# An antibody Fv against IraM, swap by swap

The starting design was an antibody Fv seated over the N-terminal residues and neighbouring strands of IraM, an anti-adapter protein from Escherichia coli.

IraM sequence: MKWIVIDTIIQPSCGISFSAIWGNMKMIIWYQSTIFLPPGSIFTPVKSGIILKDKEYPITIYNIAPFNKDLWSLLKSSQGCPP

Starting Fv: VH: EVKLEESGGGLVQPGGSMKLSCAASGFDEPLPFMDWVRQSPEKGLEWVAEIIGAGETLAIHYAESVKGRFTVSRDDSKSSVYLQMNSLRAEDTGIYYCSGNNFQYWGQGTLVTVSA VL: QVVLTQSPGIMSASPGEKVTITCSASSSVHEVYWFQQKPGTSPKLWIYSTSNLASGVPARFRGSGSGTSYSLTISRMEAEDAATYYCQQLSNDKYTFGGGTKLEIK

In silico complex, binder last:
């Protein structure tokens, strides 16, 4: 299933990235990645990471949750590690 | 209730043109993945086109069999996706479905018949 | 372009039988989708990303496979499972459907 990145936040204090994405529903993903996922990126999630532009990249996904506008605003303004 | 509803099918002569519409209702936001898929007894299910992006179109792709003849577009203010079909051939005959969000949602289909 | 070949084209199964439908790709693909279609209705997404059941799909269904070989399995056939099943591969620029497998109840 293809997913599209709506927006991405990098939290340097945690070494974690957060992306608001659209897939089967609008979601927030928490991940550690050696690759930046800019808005408009289209990827497929797989067991070992993601498929982006027909190439597999290993990433660790720590959490996935339904998108919440208030949570997203908090993540954008925060320097901490959210739950 | 969420649904997709196709319209605009009918009978058309070879070489003719037709525009299909797909109206989306019951969704909180425009779907960023919309596809056209057709079905005929001879060829089964056949993907036709995709339009990716909501608010701003990020990508449009076509099956080789329709490239240059068909154009997909969207109008988010009307929650609609369109398929403009030109230079129609008998082989374009079939039921045309719009499908949303990576094939999770399907309309009921609209019949297109290309016959002399 | 990837060609998907489904086998068998048509089959019958009695209630309670195990059913296996196969989908073979002409070259390696990362994942397949499966669709169920009953006469007079549109296709329904049944299994996505090879093994994930779509919402409302009975737990007796299972998808599996990798590379060029994929399958849909029904652990115990029910009358309501009689339908045509299509596999689909997804790529960045093209999607291909299999020819379908018509599953009938005996």
């Amino acid at each position: 299933m293809k997913w599209i990145v709506i927006d991405t936040i990098i939290q340097p204090s945690c070494g974690i990235s957060f992306s608001a994405i659209w897939g089967n529903m609008k979601m927030i993903i928490w991940y550690q990645s050696t690759i930046f996922l800019p808005p408009g990126s289209i990827f497929t999630p797989v067991k070992s990471g993601i498929i982006l532009k027909d190439k597999e990249y290993p990433i660790t996904i720590y959490n996935i949750a339904p998108f919440n506008k208030d949570l997203w605003s908090l993540l954008k303004s925060s320097q901490g590690c959210p739950p | 209730e969420v649904k997709l509803e196709e319209s605009g099918g009918g009978l058309v002569q070879p070489g003719g043109s037709m525009k299909l519409s797909c109206a989306a209702s019951g969704f909180d936001e425009p779907l960023p993945f919309m596809d056209w898929v057709r079905q005929s007894p001879e060829k089964g299910l056949e993907w036709v086109a995709e339009i990716i992006g909501a608010g701003e179109t990020l990508a449009i792709h076509y099956a080789e069999s329709v490239k240059g003849r068909f154009t997909v577009s969207r109008d988010d203010s009307k929650s609609s996706v369109y398929l403009q079909m030109n230079s129609l051939r008998a082989e374009d005959t079939g039921i045309y479905y719009c499908s949303g969000n990576n094939f999770q949602y399907w309309g009921q289909g609209t019949l297109v018949t290309v016959s002399a | 372009q990837v060609v998907l070949t489904q086998s068998p084209g048509i089959m019958s199964a009695s209630p309670g039988e195990k059913v296996t439908i196969t989908c073979s790709a002409s070259s390696s693909v990362h994942e397949v989708y499966w669709f169920q279609q009953k006469p007079g209705t549109s296709p329904k997404l049944w299994i996505y990303s090879t093994s994930n059941l779509a919402s409302g799909v009975p737990a007796r269904f299972r998808g599996s496979g990798s590379g060029t070989s994929y399958s849909l399995t029904i652990s115990r056939m029910e009358a309501e499972d009689a339908a045509t099943y299509y596999c689909q591969q997804l790529s960045n620029d093209k999607y291909t459907f299999g020819g379908g497998t018509k599953l009938e109840i005996k």

Every structure and binding effect here came from computation, and none was measured. Numbering runs sequentially along each chain, with Fv residues marked VH or VL.

IraM Met1 lay against VL Tyr33 and VL Tyr48, with its backbone hydrogen-bonded to VL Glu31, Tyr33 and Ser49. IraM Lys2 formed a salt bridge with VH Glu50. CDR-H1 and CDR-H2 covered a hydrophobic patch that included IraM Ile4, Trp22 and Ile42, while CDR-H3 met the target loop at Gly23 and Asn24.

## The VL loops around IraM Met1 and Lys2

In trial 1, the VL p.Ser49Val variant was predicted to bind neither better nor worse than the starting design, which was retained. This CDR-L2 serine had hydrogen-bonded to the IraM Met1 backbone, whereas valine, lacking a hydroxyl, only grazed that residue. The bond was apparently worth little.

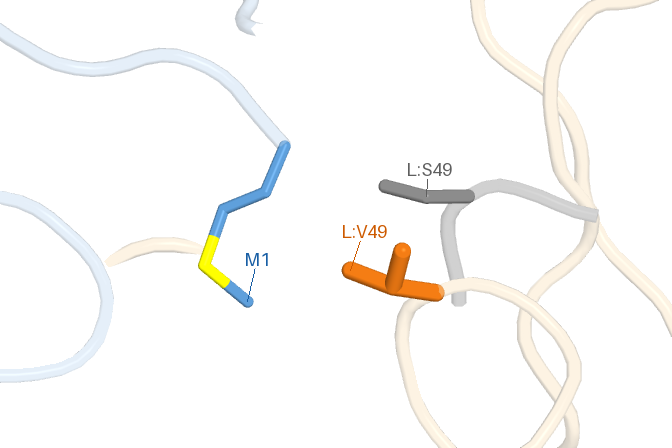
VL p.Ser49Val beside IraM Met1, with the old side chain in gray, the new one in orange and the target in blue. In every panel, a dashed line is a polar contact in that particular model; the text goes by what most predictions agree on, which may be fewer bonds.

Trial 2 put VL p.Ser91Gly into CDR-L3, and predicted binding fell far below that of the starting design. The serine had made no consistent target contact, and the variant could not be placed reliably on IraM, so contacts did not explain the loss. Glycine allows more backbone freedom and may have loosened the loop.

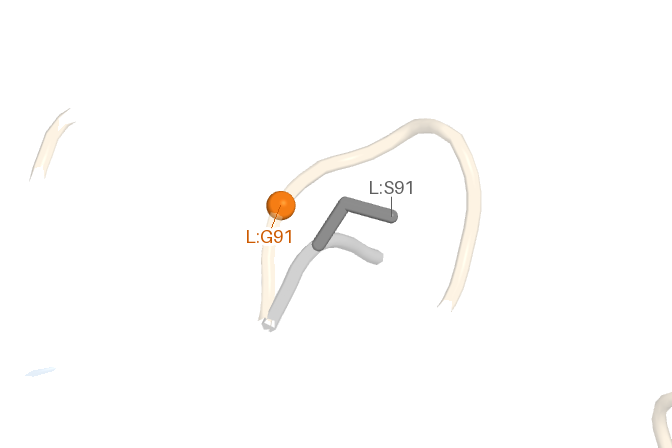
VL p.Ser91Gly overlaid on the earlier design's pose, with no IraM residue near enough to draw.

With VL p.Tyr33Phe in trial 3, the modelled complex strengthened, and this became the best design so far. The CDR-L1 ring still rested against IraM Met1 but gave up its hydrogen bond to that backbone. Elsewhere, VH Glu50 packed against IraM Lys2 and VH Asn102 gained a bond to the IraM Gly23 backbone, although VL Tyr95 lost its bond to the target lysine. The ring was probably the useful part, and the hydroxyl may not have repaid the cost of shedding its water.

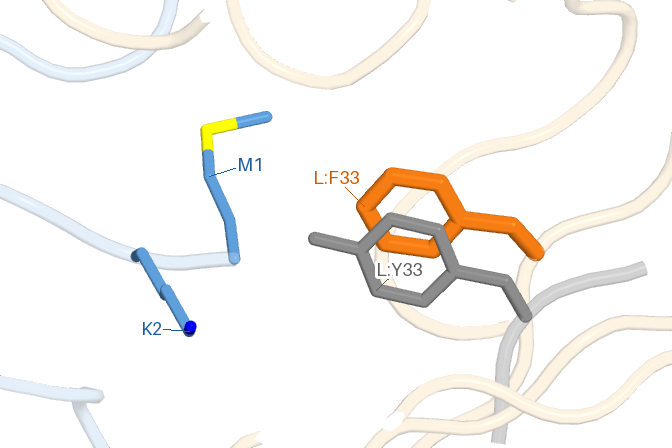
VL p.Tyr33Phe with IraM Met1 and Lys2.

Trial 4 paired VH p.Asn101Thr with VL p.Ser49Ala, and in the model the variant looked like a worse binder than the best design so far. In CDR-H3, threonine packed against IraM Asn24, where asparagine had lightly touched the stretch from Trp22 to Asn24. The alanine lost the serine's faint contact with IraM Met1, and VH Asn102 lost its bond to IraM Gly23. A branched side chain may have disturbed CDR-H3, but neither swap was tested alone.

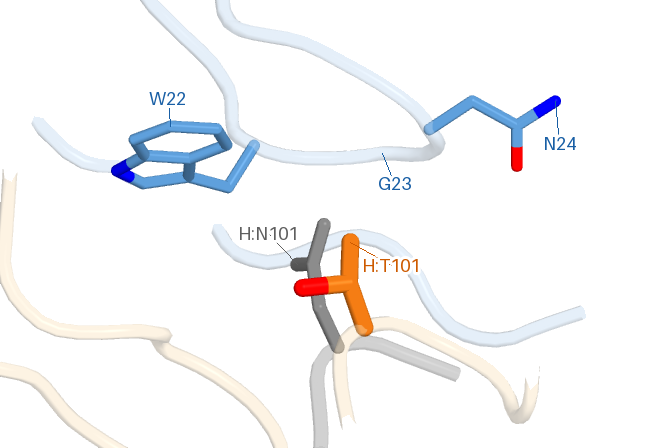
VH p.Asn101Thr with IraM Trp22, Gly23 and Asn24.

Trial 5 introduced VL p.Glu31Met, and computed binding was sharply down against the best design so far. The CDR-L1 glutamate had hydrogen-bonded to the IraM Met1 backbone, while methionine leaned on IraM Thr44 instead. A carboxylate suits the hydrogen-bond donors and positive charge at a chain's N-terminus, and the new packing was presumably a poor substitute.

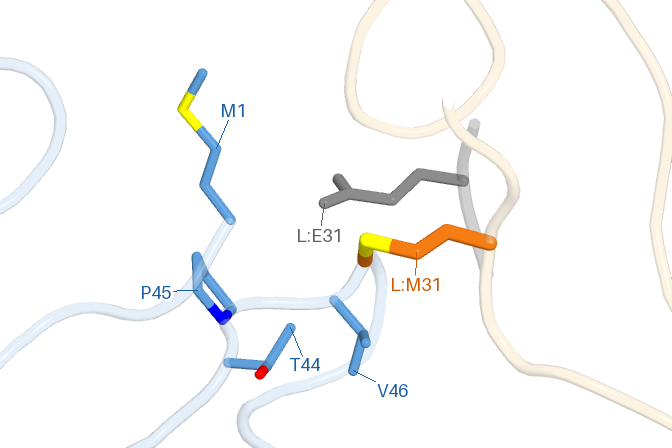
VL p.Glu31Met with IraM Met1, Thr44, Pro45 and Val46.

Owing to VL p.Ser49Arg in trial 6, the complex was predicted to weaken. Arginine reached IraM Met1 and Pro45, where serine had only brushed the methionine, but VH Glu50 stopped packing against IraM Lys2. Since valine had been tolerated here, the likelier problem was arginine's length or its positive charge near the target's N-terminus.

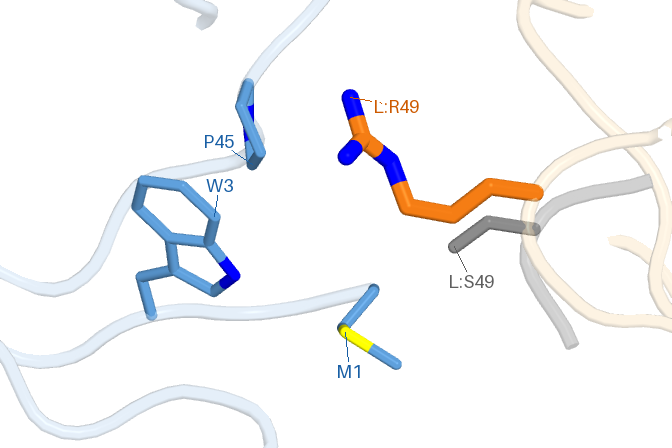
VL p.Ser49Arg with IraM Met1, Trp3 and Pro45.

In trial 7, the VL p.Tyr95Ile variant came out as a poorer predicted binder than the best design so far. The CDR-L3 tyrosine had only skimmed IraM Lys2, and isoleucine made no lasting target contact. That lysine also lost its packing with VH Glu50 and a salt bridge with VL Asp93, suggesting that the aromatic ring helped organize the site around it.

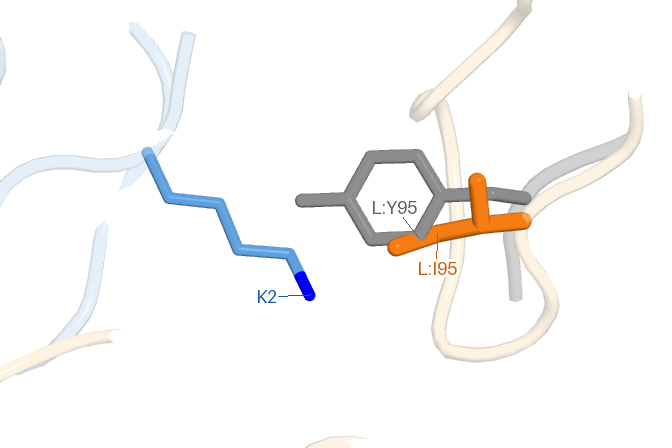
VL p.Tyr95Ile with IraM Lys2.

Trial 8 combined VL p.Tyr48Arg and VL p.Ser49Thr, and predicted binding dropped steeply. The framework tyrosine had packed against IraM Met1, but arginine made only glancing contact with IraM Met1 and Asn24, and threonine held no steady contact. Aromatic rings pair well with methionine, so losing the ring was a plausible cause, though the trial could not separate the swaps.

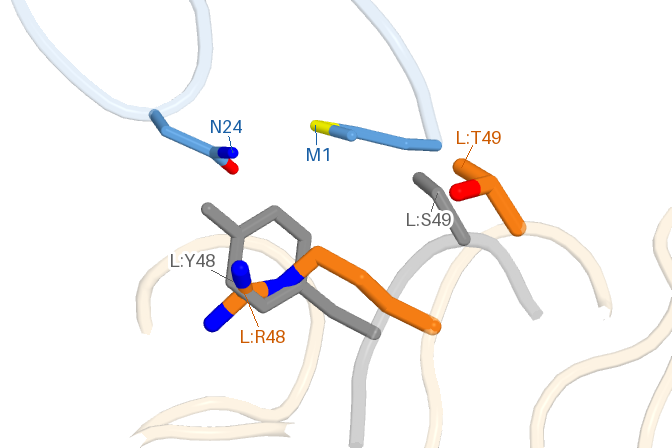
VL p.Tyr48Arg and VL p.Ser49Thr with IraM Met1 and Asn24.

## The VH hydrophobic patch and the CDR-L3 edge

With VH p.Phe33Leu and VH p.Glu50Asp in trial 9, the modelled complex weakened relative to the trial 3 design, still the best so far. The CDR-H1 phenylalanine had spanned IraM Lys2, Trp3 and Ile4, whereas leucine reached only the lysine. In CDR-H2, aspartate kept the salt bridge to IraM Lys2 but lost glutamate's packing. Both replacements were smaller, and either may have lacked the necessary reach.

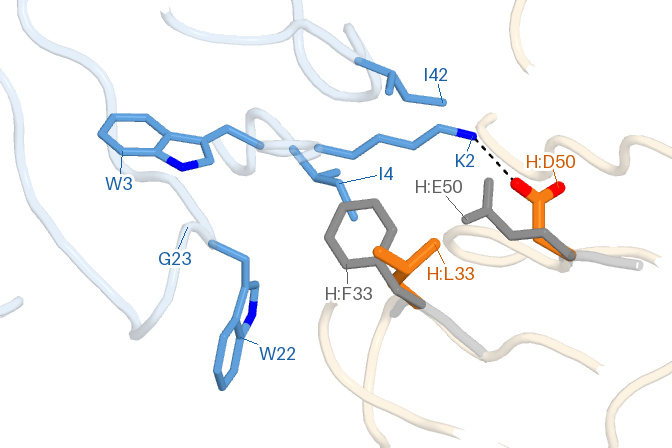
VH p.Phe33Leu and VH p.Glu50Asp with IraM Lys2, Trp3, Ile4 and nearby residues.

Trial 10 brought together VH p.Leu58Arg and VL p.Asn92Ser, and the variant was predicted to bind better, so both swaps were carried forward. The CDR-H2 leucine had lain against IraM Ile4 and Gly40, yet arginine found no consistent partner in this model. The CDR-L3 serine, like the asparagine before it, just grazed IraM Asp54. VH Asn101 gained a hydrogen bond to IraM Trp22, but contacts at the swapped sites did not explain the improvement, and neither swap could be credited alone.

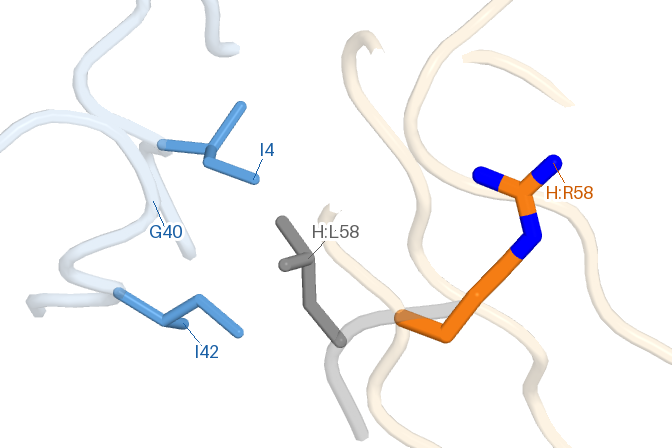
VH p.Leu58Arg with IraM Ile4, Gly40 and Ile42.

Trial 11 added VH p.Ala54Ser and VL p.Ser92Ala, and computed binding was about level with the best design so far, so neither was kept. The CDR-H2 swap gave up alanine's packing against IraM Ile4, while VL position 92 stayed in slight contact with IraM Asp54. Both sites seemed to tolerate these small changes, unless their effects cancelled.

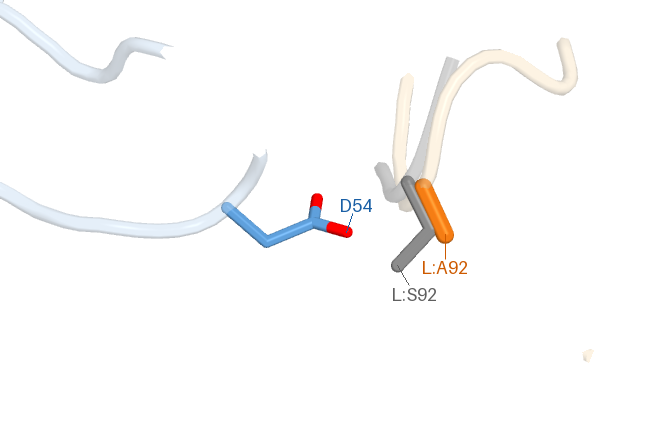
VL p.Ser92Ala with IraM Asp54.

Owing to VH p.Pro30Thr in trial 12, the complex was predicted to strengthen, making this the best design so far. Proline and threonine alike only brushed IraM Trp22, so direct contacts offered no explanation. Removing proline's backbone constraint may have let CDR-H1 settle more comfortably over the hydrophobic patch.

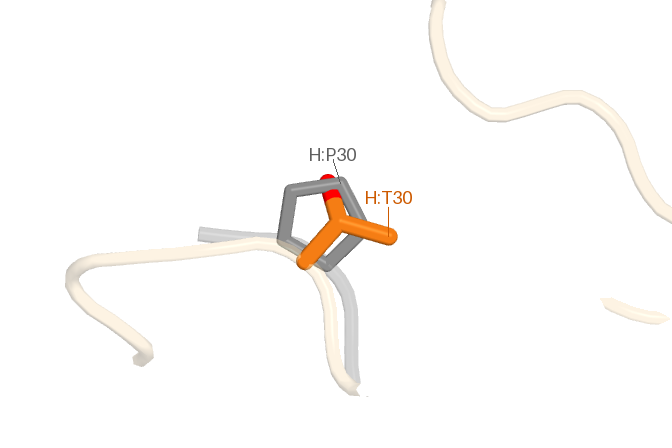
VH p.Pro30Thr, with no IraM residue close enough to be shown.

## The VL framework and the central loops

In trial 13, the variant with VL p.Tyr48Asn and VL p.Asp93Arg was predicted to be a far worse binder than the best design so far. The tyrosine had packed against IraM Met1. The CDR-L3 aspartate had held IraM Lys2 through a salt bridge and a backbone hydrogen bond, despite sitting near the like-charged IraM Asp54. No dependable binding geometry emerged for the variant, so its contacts were unknown. Losing the ring, putting a positive charge beside the lysine, or both could have been responsible.

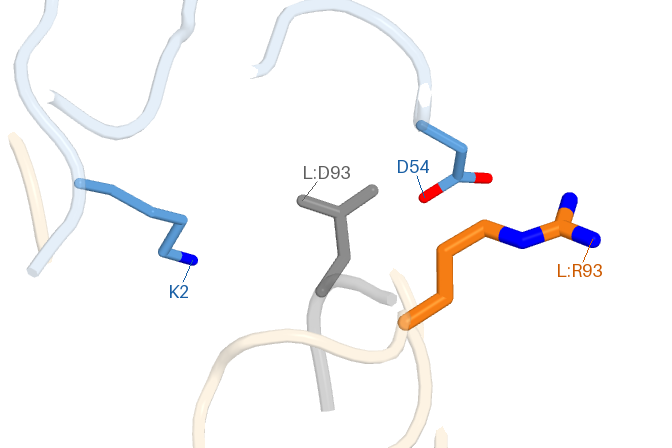
VL p.Asp93Arg with IraM Lys2 and Asp54.

Trial 14 placed VH p.Pro32Lys and VH p.Asn101Tyr on the binder, and predicted binding was far lower. The CDR-H1 proline had fitted against IraM Ile4 and Trp22, whereas lysine scarcely reached the isoleucine. Tyrosine replaced asparagine's hydrogen bonds to IraM Trp22 and Asn24 with bonds to the target backbone at Gly23 and Lys26, and it packed against IraM Trp22, Gly23 and Met25. However, VH Glu29 lost its salt bridge to IraM Lys26, and VH Phe33 came off IraM Lys2 and Trp3. The added bulk, or a charge on the hydrophobic patch, may have displaced more valuable contacts.

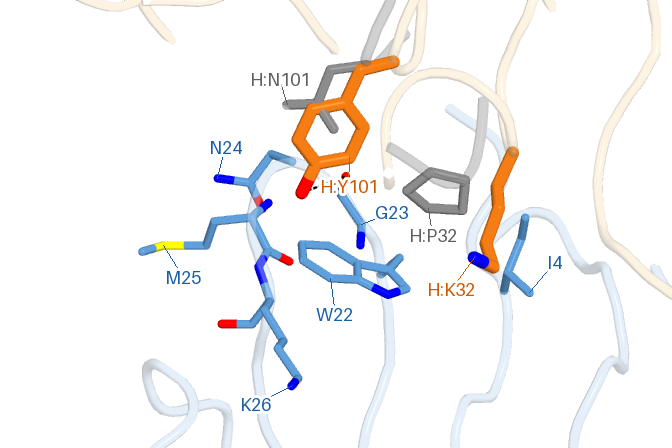
VH p.Asn101Tyr and VH p.Pro32Lys with IraM Ile4 and Trp22 through Lys26.

With VL p.Tyr48Asp in trial 15, the modelled complex weakened greatly. Aspartate hardly met IraM Met1, where tyrosine had packed against it, and VH Asn101 lost its bond to IraM Trp22. This swap isolated the framework position. Together with the paired trials carrying arginine or asparagine there, it suggested that the missing aromatic surface mattered more than any particular charge.

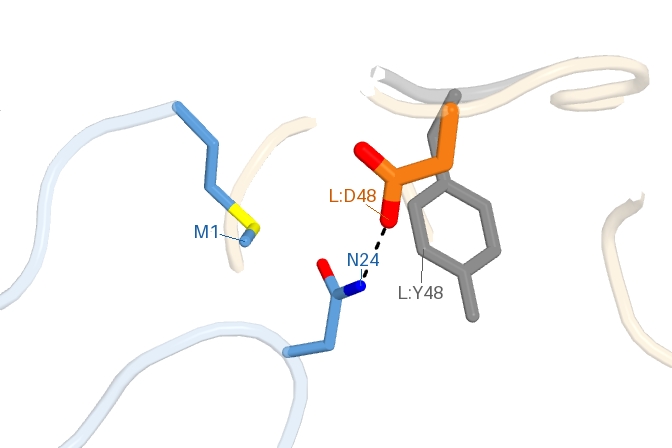
VL p.Tyr48Asp with IraM Met1 and Asn24.

## The whole interface

The overall best was the trial 12 design, carrying VH p.Pro30Thr, VH p.Leu58Arg, VL p.Tyr33Phe and VL p.Asn92Ser. It was predicted to bind far better than the start, and its interface was modelled with confidence. In that model, VH Arg58 did lie against IraM Ile4 and Gly40.

Final Fv: VH: EVKLEESGGGLVQPGGSMKLSCAASGFDETLPFMDWVRQSPEKGLEWVAEIIGAGETRAIHYAESVKGRFTVSRDDSKSSVYLQMNSLRAEDTGIYYCSGNNFQYWGQGTLVTVSA VL: QVVLTQSPGIMSASPGEKVTITCSASSSVHEVFWFQQKPGTSPKLWIYSTSNLASGVPARFRGSGSGTSYSLTISRMEAEDAATYYCQQLSSDKYTFGGGTKLEIK

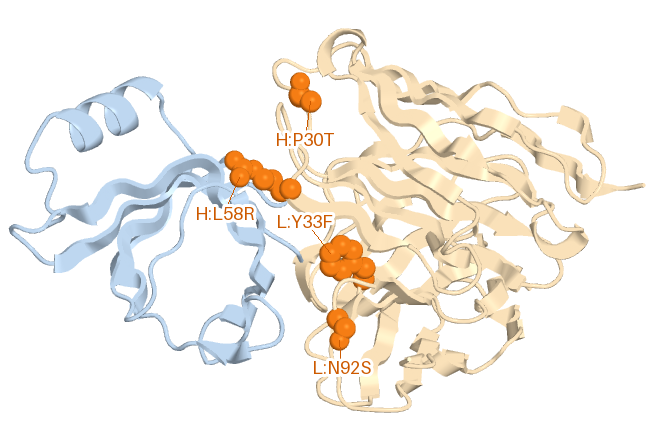
The whole final complex, with IraM in pale blue, the Fv in pale orange and the side chains changed from the start as orange spheres.

Around IraM Met1, the predictions favored aromatic side chains, with tyrosine at VL 48 and phenylalanine at VL 33, plus VL Glu31 to hold the backbone. Around IraM Lys2, they favored the acidic VH Glu50 and VL Asp93, flanked by the rings of VH Phe33 and VL Tyr95. Compact VH Pro32 suited IraM Ile4 and Trp22, and polar VH Asn101 suited the adjoining target loop. Support for these VH positions and VL Asp93 came from contacts and paired swaps, so it was less certain. At the edge, the models preferred threonine to proline at VH 30, and VH Arg58 together with VL Ser92.

The predictions argued against replacing the rings at VL 48 or 95, trading VL Glu31 for methionine, or putting arginine at VL 49 or glycine at VL 91. They also cautioned against gaining new contacts at the expense of the hold on IraM Met1 and Lys2.